Student: The target is the ferredoxin component of the naphthalene 1,2-dioxygenase/salicylate 5-hydroxylase systems. Its site spans strands, loops and a little helix, mixing acidic and nonpolar residues.

Target sequence: MTQWLDAAAFDEIEDEDVMRFDHGGHTYAIYRVEDNVYASDGLCTHEHVQLSDGLVMGHVIECPKHNGRFDVRDGRPLCAPVCEKLKTYPAKVEGGRILIEV

Starting minibinder, 77 residues: QVFEAGGVRFDLRRYPDGSITITVEEDREELRRQYDQLERLLPYLKRKFAAGLMSYRDRQLAKAANKAARRIERLLQ

How do they meet?

Tutor: All structures and binding effects here are predicted, not measured. The binder's first helix supplies K46 and F49, a loop supplies M54, and its second helix supplies R59, A62, K63, N66, K67, R70 and R74. They meet the target around nonpolar L55 and M57 and along the acidic stretch E14 to D17. Each round mutates the best binder so far, the baseline.

Student: What is the net effect of F49H, K63Y and R70N?

Tutor: A large predicted loss, with a different pose. F49 packs against target L55, M57, V60, E62 and R69, whereas the more polar histidine keeps only M57. Y63 hydrogen-bonds to target E62, but N70 loses target E14.

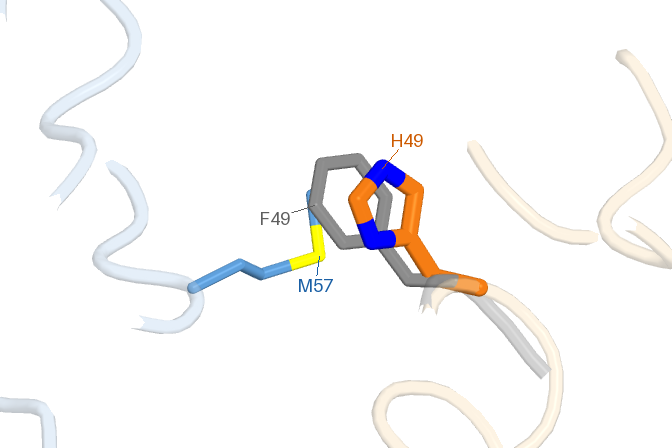
F49H beside target M57, with the old binder overlaid on the new pose; old side chains are gray, new ones orange and target residues blue. The close-ups each come from a single predicted structure, whose polar contacts are dashed; the discussion ignores those that don't recur across predictions.

Student: Does the R14T, K46R, K67R variant outperform the baseline?

Tutor: Yes, it is predicted to, and becomes the baseline. R46 keeps the salt bridge to target E16 and packing on M57. R67 keeps the bridge to target D17 and adds packing there, perhaps through its broad guanidinium group. Strand position 14 has no steady contact. No mutation can be credited alone.

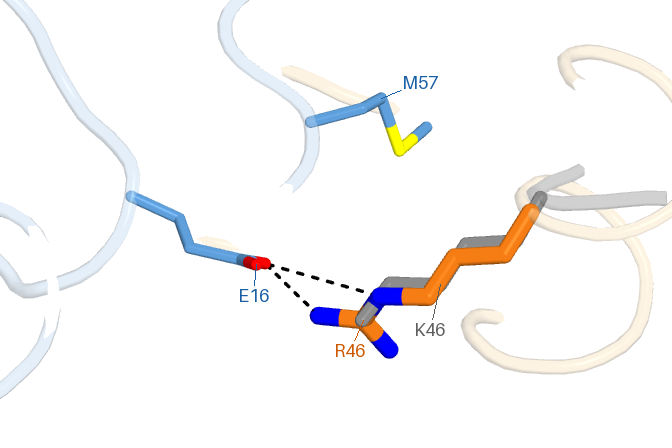
K46R beside target E16 and M57.

Student: Do E25A, Y44E and K63I give a tighter hold?

Tutor: Seemingly yes: predicted binding improves, and all three carry forward. I63 gives up a hydrogen bond to the target's D53 backbone but still rests on L55, where a nonpolar side chain may fit better. Binder positions 25 and 44 lack steady contacts, though they could contribute indirectly.

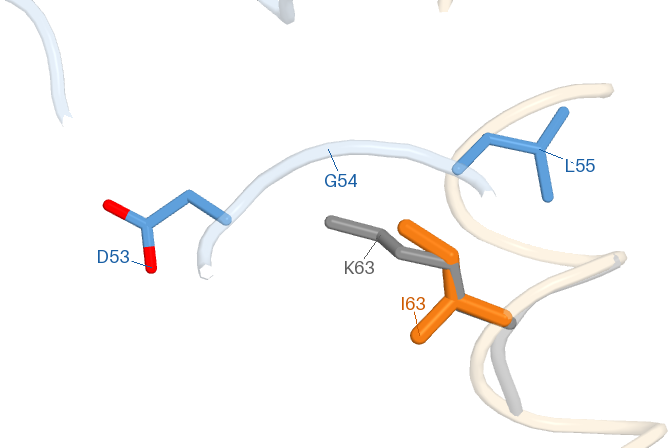
K63I beside target D53, G54 and L55.

Student: Would you expect F3V, E4D and P16A to loosen the hold?

Tutor: No, the predicted hold is about the same, so the baseline stays. These strand and loop positions have no steady target contact before or after.

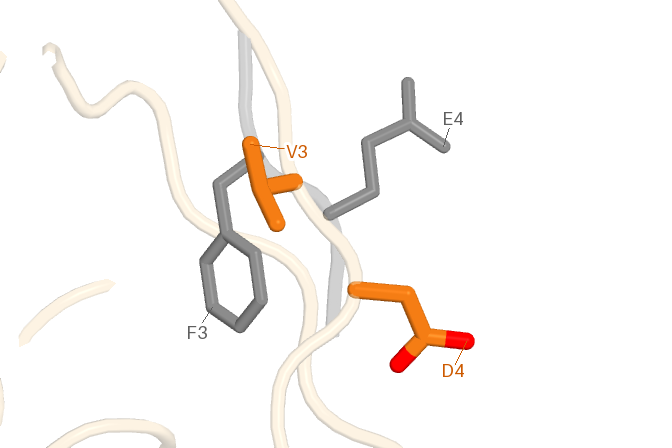
F3V and E4D, with no target residue near enough to draw.

Student: Say what R46K, M54I and I63M do to the interaction.

Tutor: They loosen it in the prediction. K46 and M63 keep their partners, but I54 only grazes target L55, perhaps lacking methionine's reach. Binder R59 also stops packing against target N67.

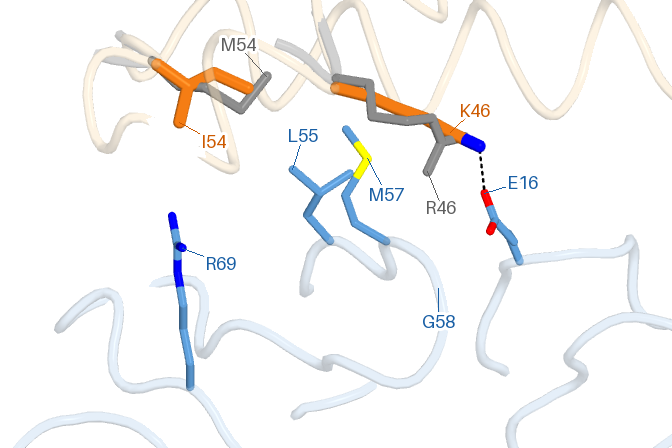
R46K and M54I near target E16, L55 and M57.

Student: What is the net effect of F49Q, R70H and R74F?

Tutor: A large computed loss, with no reliable pose. The mutations remove the aromatic ring and both arginines contacting target E14, plausibly costing packing and charge attraction together.

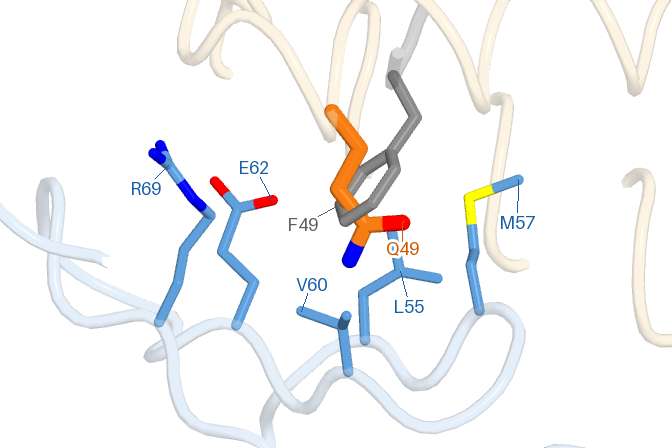
F49Q among target L55, M57, V60, E62 and R69.

Student: Does the R46V, A62L, R67Q variant outperform the baseline?

Tutor: No, it is predicted to underperform badly, and its placement is uncertain. Neutral side chains cannot replace the salt bridges to target E16 and D17. Leucine might also crowd target L55 and M57, which A62 just brushes.

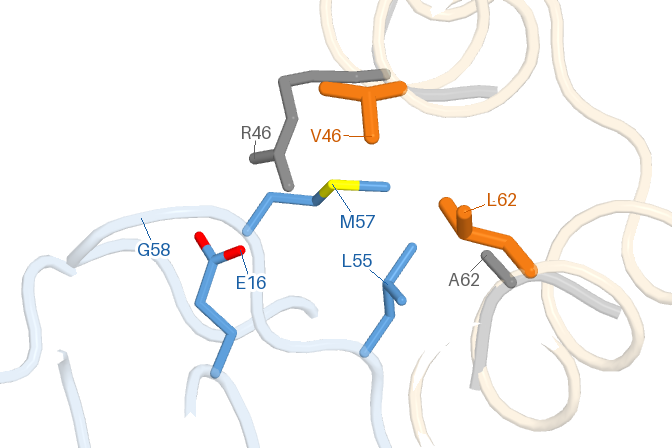
R46V and A62L, overlaid on the baseline pose, near target E16, L55 and M57.

Student: Do R46M, F49Y and N66R give a tighter hold?

Tutor: Seemingly not; the modelled grip loosens greatly. M46 loses the bridge to target E16, and Y49 loses target V60, perhaps because its hydroxyl suits that nonpolar spot poorly. R66 bridges to target E16 but gives up the D15 backbone bond. New contacts with target V56 and P64 apparently cannot compensate.

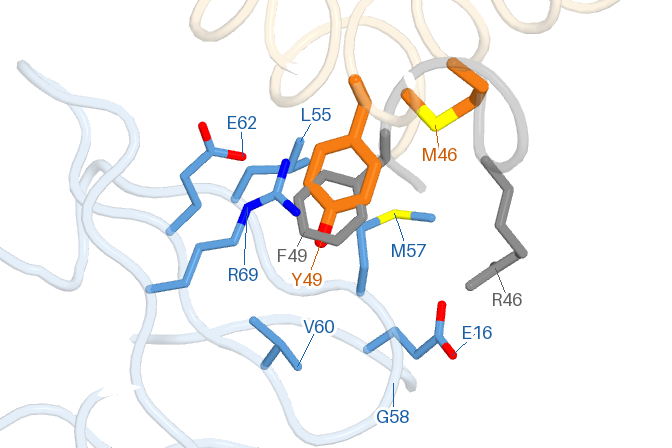
F49Y and R46M near target E16, L55, M57 and V60.

Student: Would you expect F49Q, N66R and R67Y to loosen the hold?

Tutor: Yes, sharply in the prediction, leaving no trustworthy pose. The ring's packing, asparagine's backbone bonds and the bridge to target D17 are all at stake, so blame cannot be divided.

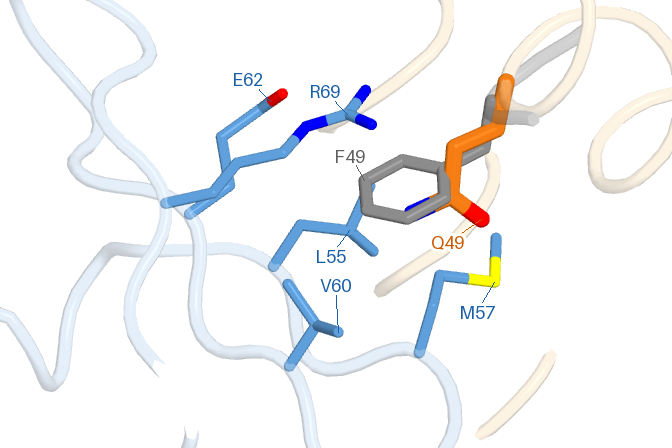
F49Q, overlaid on the baseline pose, near target L55, M57 and V60.

Student: Say what R59E, R70N and R71H do to the interaction.

Tutor: They are predicted to loosen it greatly, with no settled pose. R59 lies on target L55, bridges to E62 and hydrogen-bonds to N67; glutamate would probably repel E62. The other mutations remove positive charge near target E14.

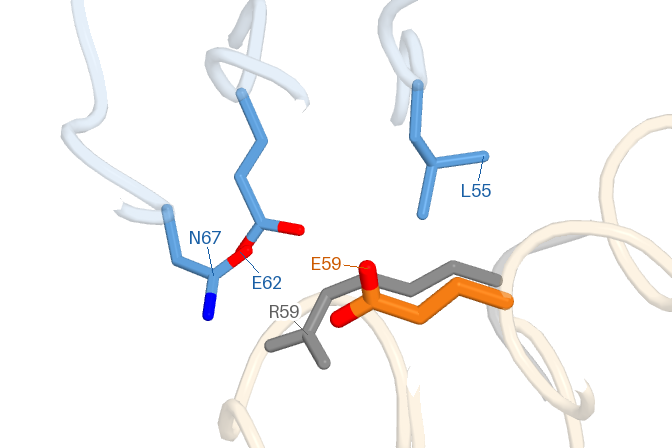
R59E, overlaid on the baseline pose, near target L55, E62 and N67.

Student: What is the net effect of F49H, M54I and I63S?

Tutor: A large predicted loss, without a dependable pose. All three original side chains press against target L55, so smaller or shorter replacements, two of them polar, probably leave it poorly covered.

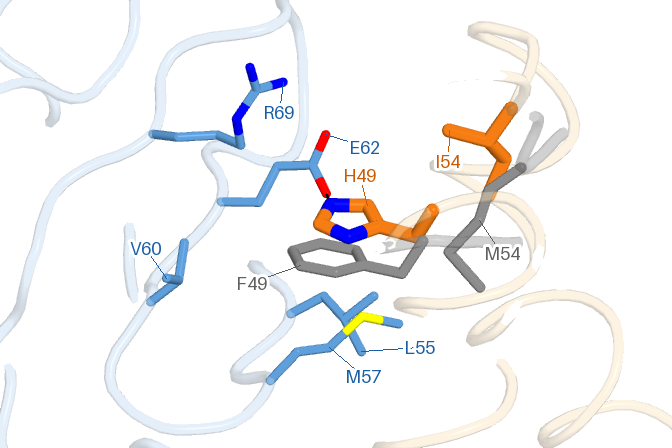
F49H and M54I near target L55, M57 and V60.

Student: Does the L45F, M54V, R67K variant outperform the baseline?

Tutor: No, its computed binding falls far short, and its pose is unresolved. Valine may not reach target L55, and lysine may pack less against target D17. Binder L45 only skims target M57, so the effect of a ring there is unclear.

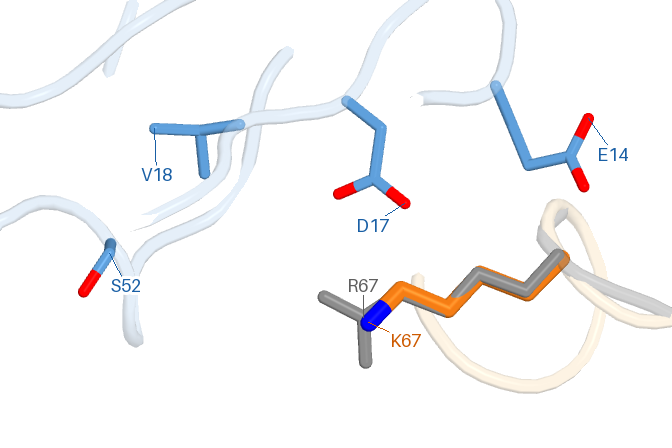
R67K, overlaid on the baseline pose, near target E14, D17, V18 and S52.

Student: Do L45Q, R59A and I63L give a tighter hold?

Tutor: Seemingly not; the predicted grip is much looser. A59 loses the bonds to target E62 and N67, L63 only grazes target L55, and position 45 remains marginal. Binder R46 and M54 also lose packing, suggesting a wider disturbance.

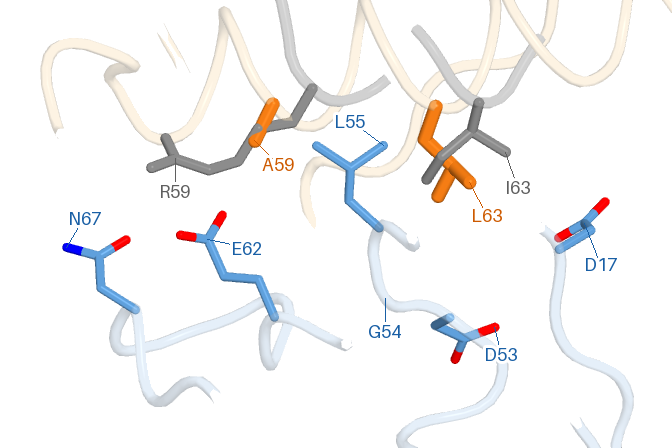
R59A and I63L near target D53, L55, E62 and N67.

Student: Would you expect E44N, A62F and I63R to loosen the hold?

Tutor: Yes, the modelled hold loosens. Yet F62 gains packing on target L55 and M57, R63 adds contacts with target D53, and position 44 still has no steady partner. Apart from binder R59 losing its packing on target N67, the contacts don't explain this.

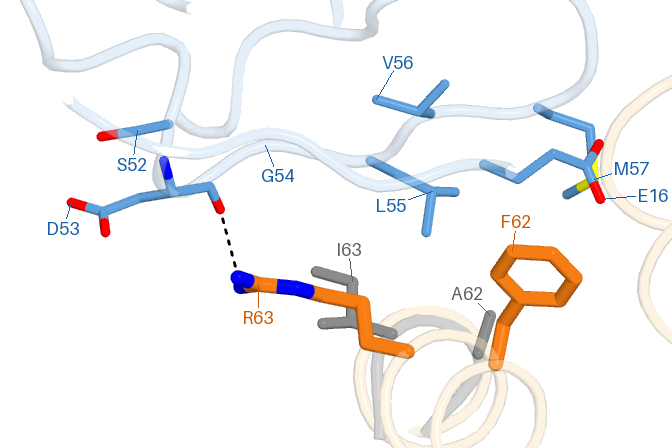
I63R and A62F near target D53, L55 and M57.

Student: Say what A62L, N66M and R70E do to the interaction.

Tutor: They loosen it severely in the prediction, and no clear pose emerges. Methionine cannot replace asparagine's hydrogen bonds to the target's D15 and E16 backbone, glutamate probably repels target E14, and leucine adds bulk.

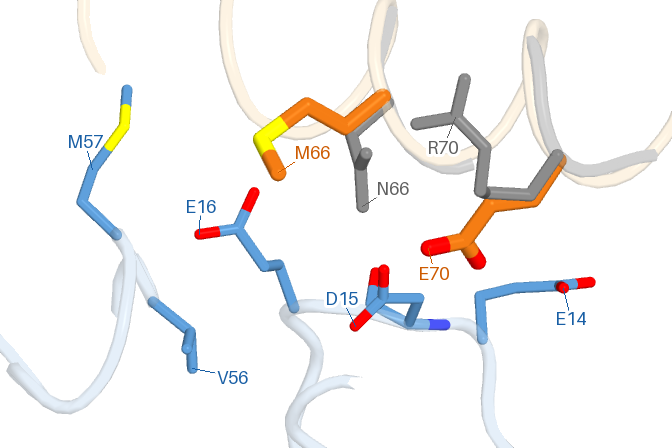
N66M and R70E, overlaid on the baseline pose, near target E14, D15 and E16.

Student: What is the net effect of I22L, R46K and Y56F?

Tutor: Essentially none is predicted, so the baseline stays. Binder positions 22 and 56 lack steady contacts, and K46 retains target E16 and M57, suggesting that either positive residue serves there.

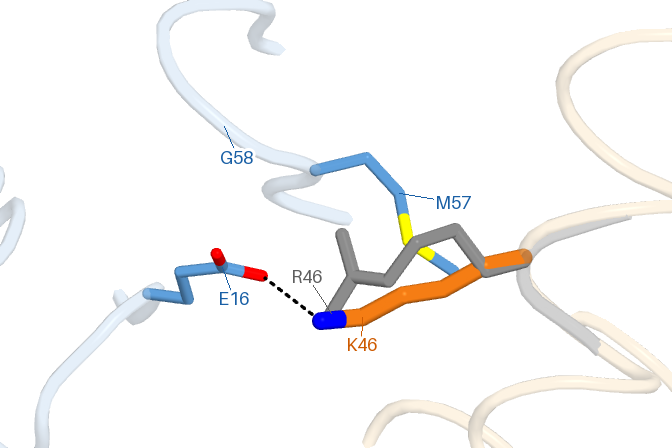
R46K beside target E16, M57 and G58.

Student: Does the I63K, R67K, R71E variant outperform the baseline?

Tutor: No, it is predicted to underperform. K63 regains the target's D53 backbone bond but puts charge beside L55. K67 bridges to target D17 without packing, and E71 loses a glancing contact with target E14. Each could contribute.

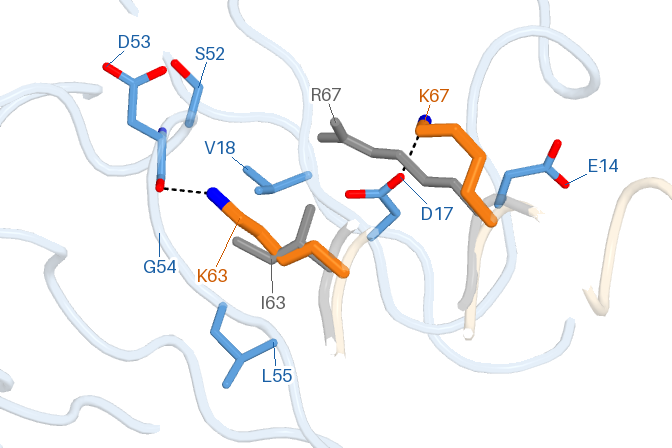
I63K and R67K near target D17, D53 and L55.

Student: Do F49Y, R59P and R67F give a tighter hold?

Tutor: Seemingly not; the computed grip is far looser, with no credible pose. The side chains bridging to target E62 and D17 are gone, proline may distort the second helix, and tyrosine adds polarity to the ring.

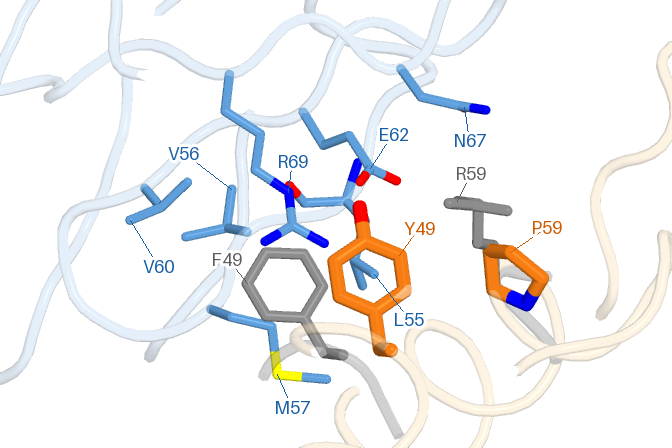
F49Y and R59P, overlaid on the baseline pose, near target L55, V60, E62 and N67.

Student: Which design is best overall?

Tutor: The one from round three, carrying R14T, E25A, Y44E, K46R, K63I and K67R. It is predicted to bind better than the start, with a confidently modelled interface.

Final sequence: QVFEAGGVRFDLRTYPDGSITITVAEDREELRRQYDQLERLLPELRRKFAAGLMSYRDRQLAIAANRAARRIERLLQ

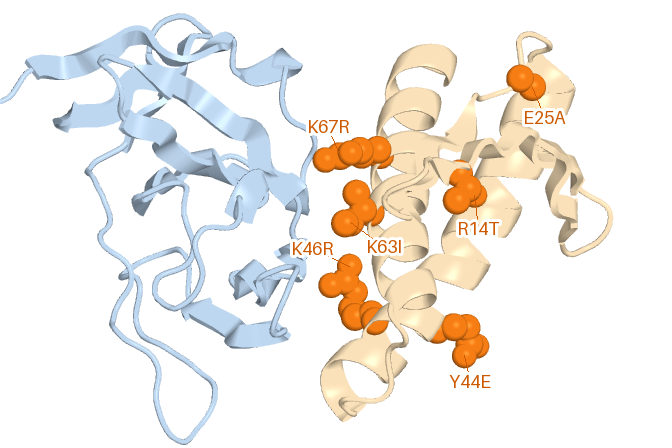
The final complex, with the target pale blue, the binder pale orange and side chains that differ from the start as orange spheres.

Student: What does this target want from a binder?

Tutor: Mutations come in threes here, so individual preferences are inferences. The predictions favor covering the target's L55, M57 and V60 patch with binder F49, supported on L55 by a long M54 and a nonpolar I63.

Around that patch, they favor positive charge facing acids: binder R59 at target E62, arginine or lysine at position 46 for target E16, R67 at target D17, and R70 and R74 at target E14. Binder N66 supplies hydrogen bonds to the target's backbone.

They disfavor variants that make position 49 more polar, shorten 54, enlarge 62, replace N66, or remove or reverse those charges. Extra contacts alone do not ensure better predicted binding.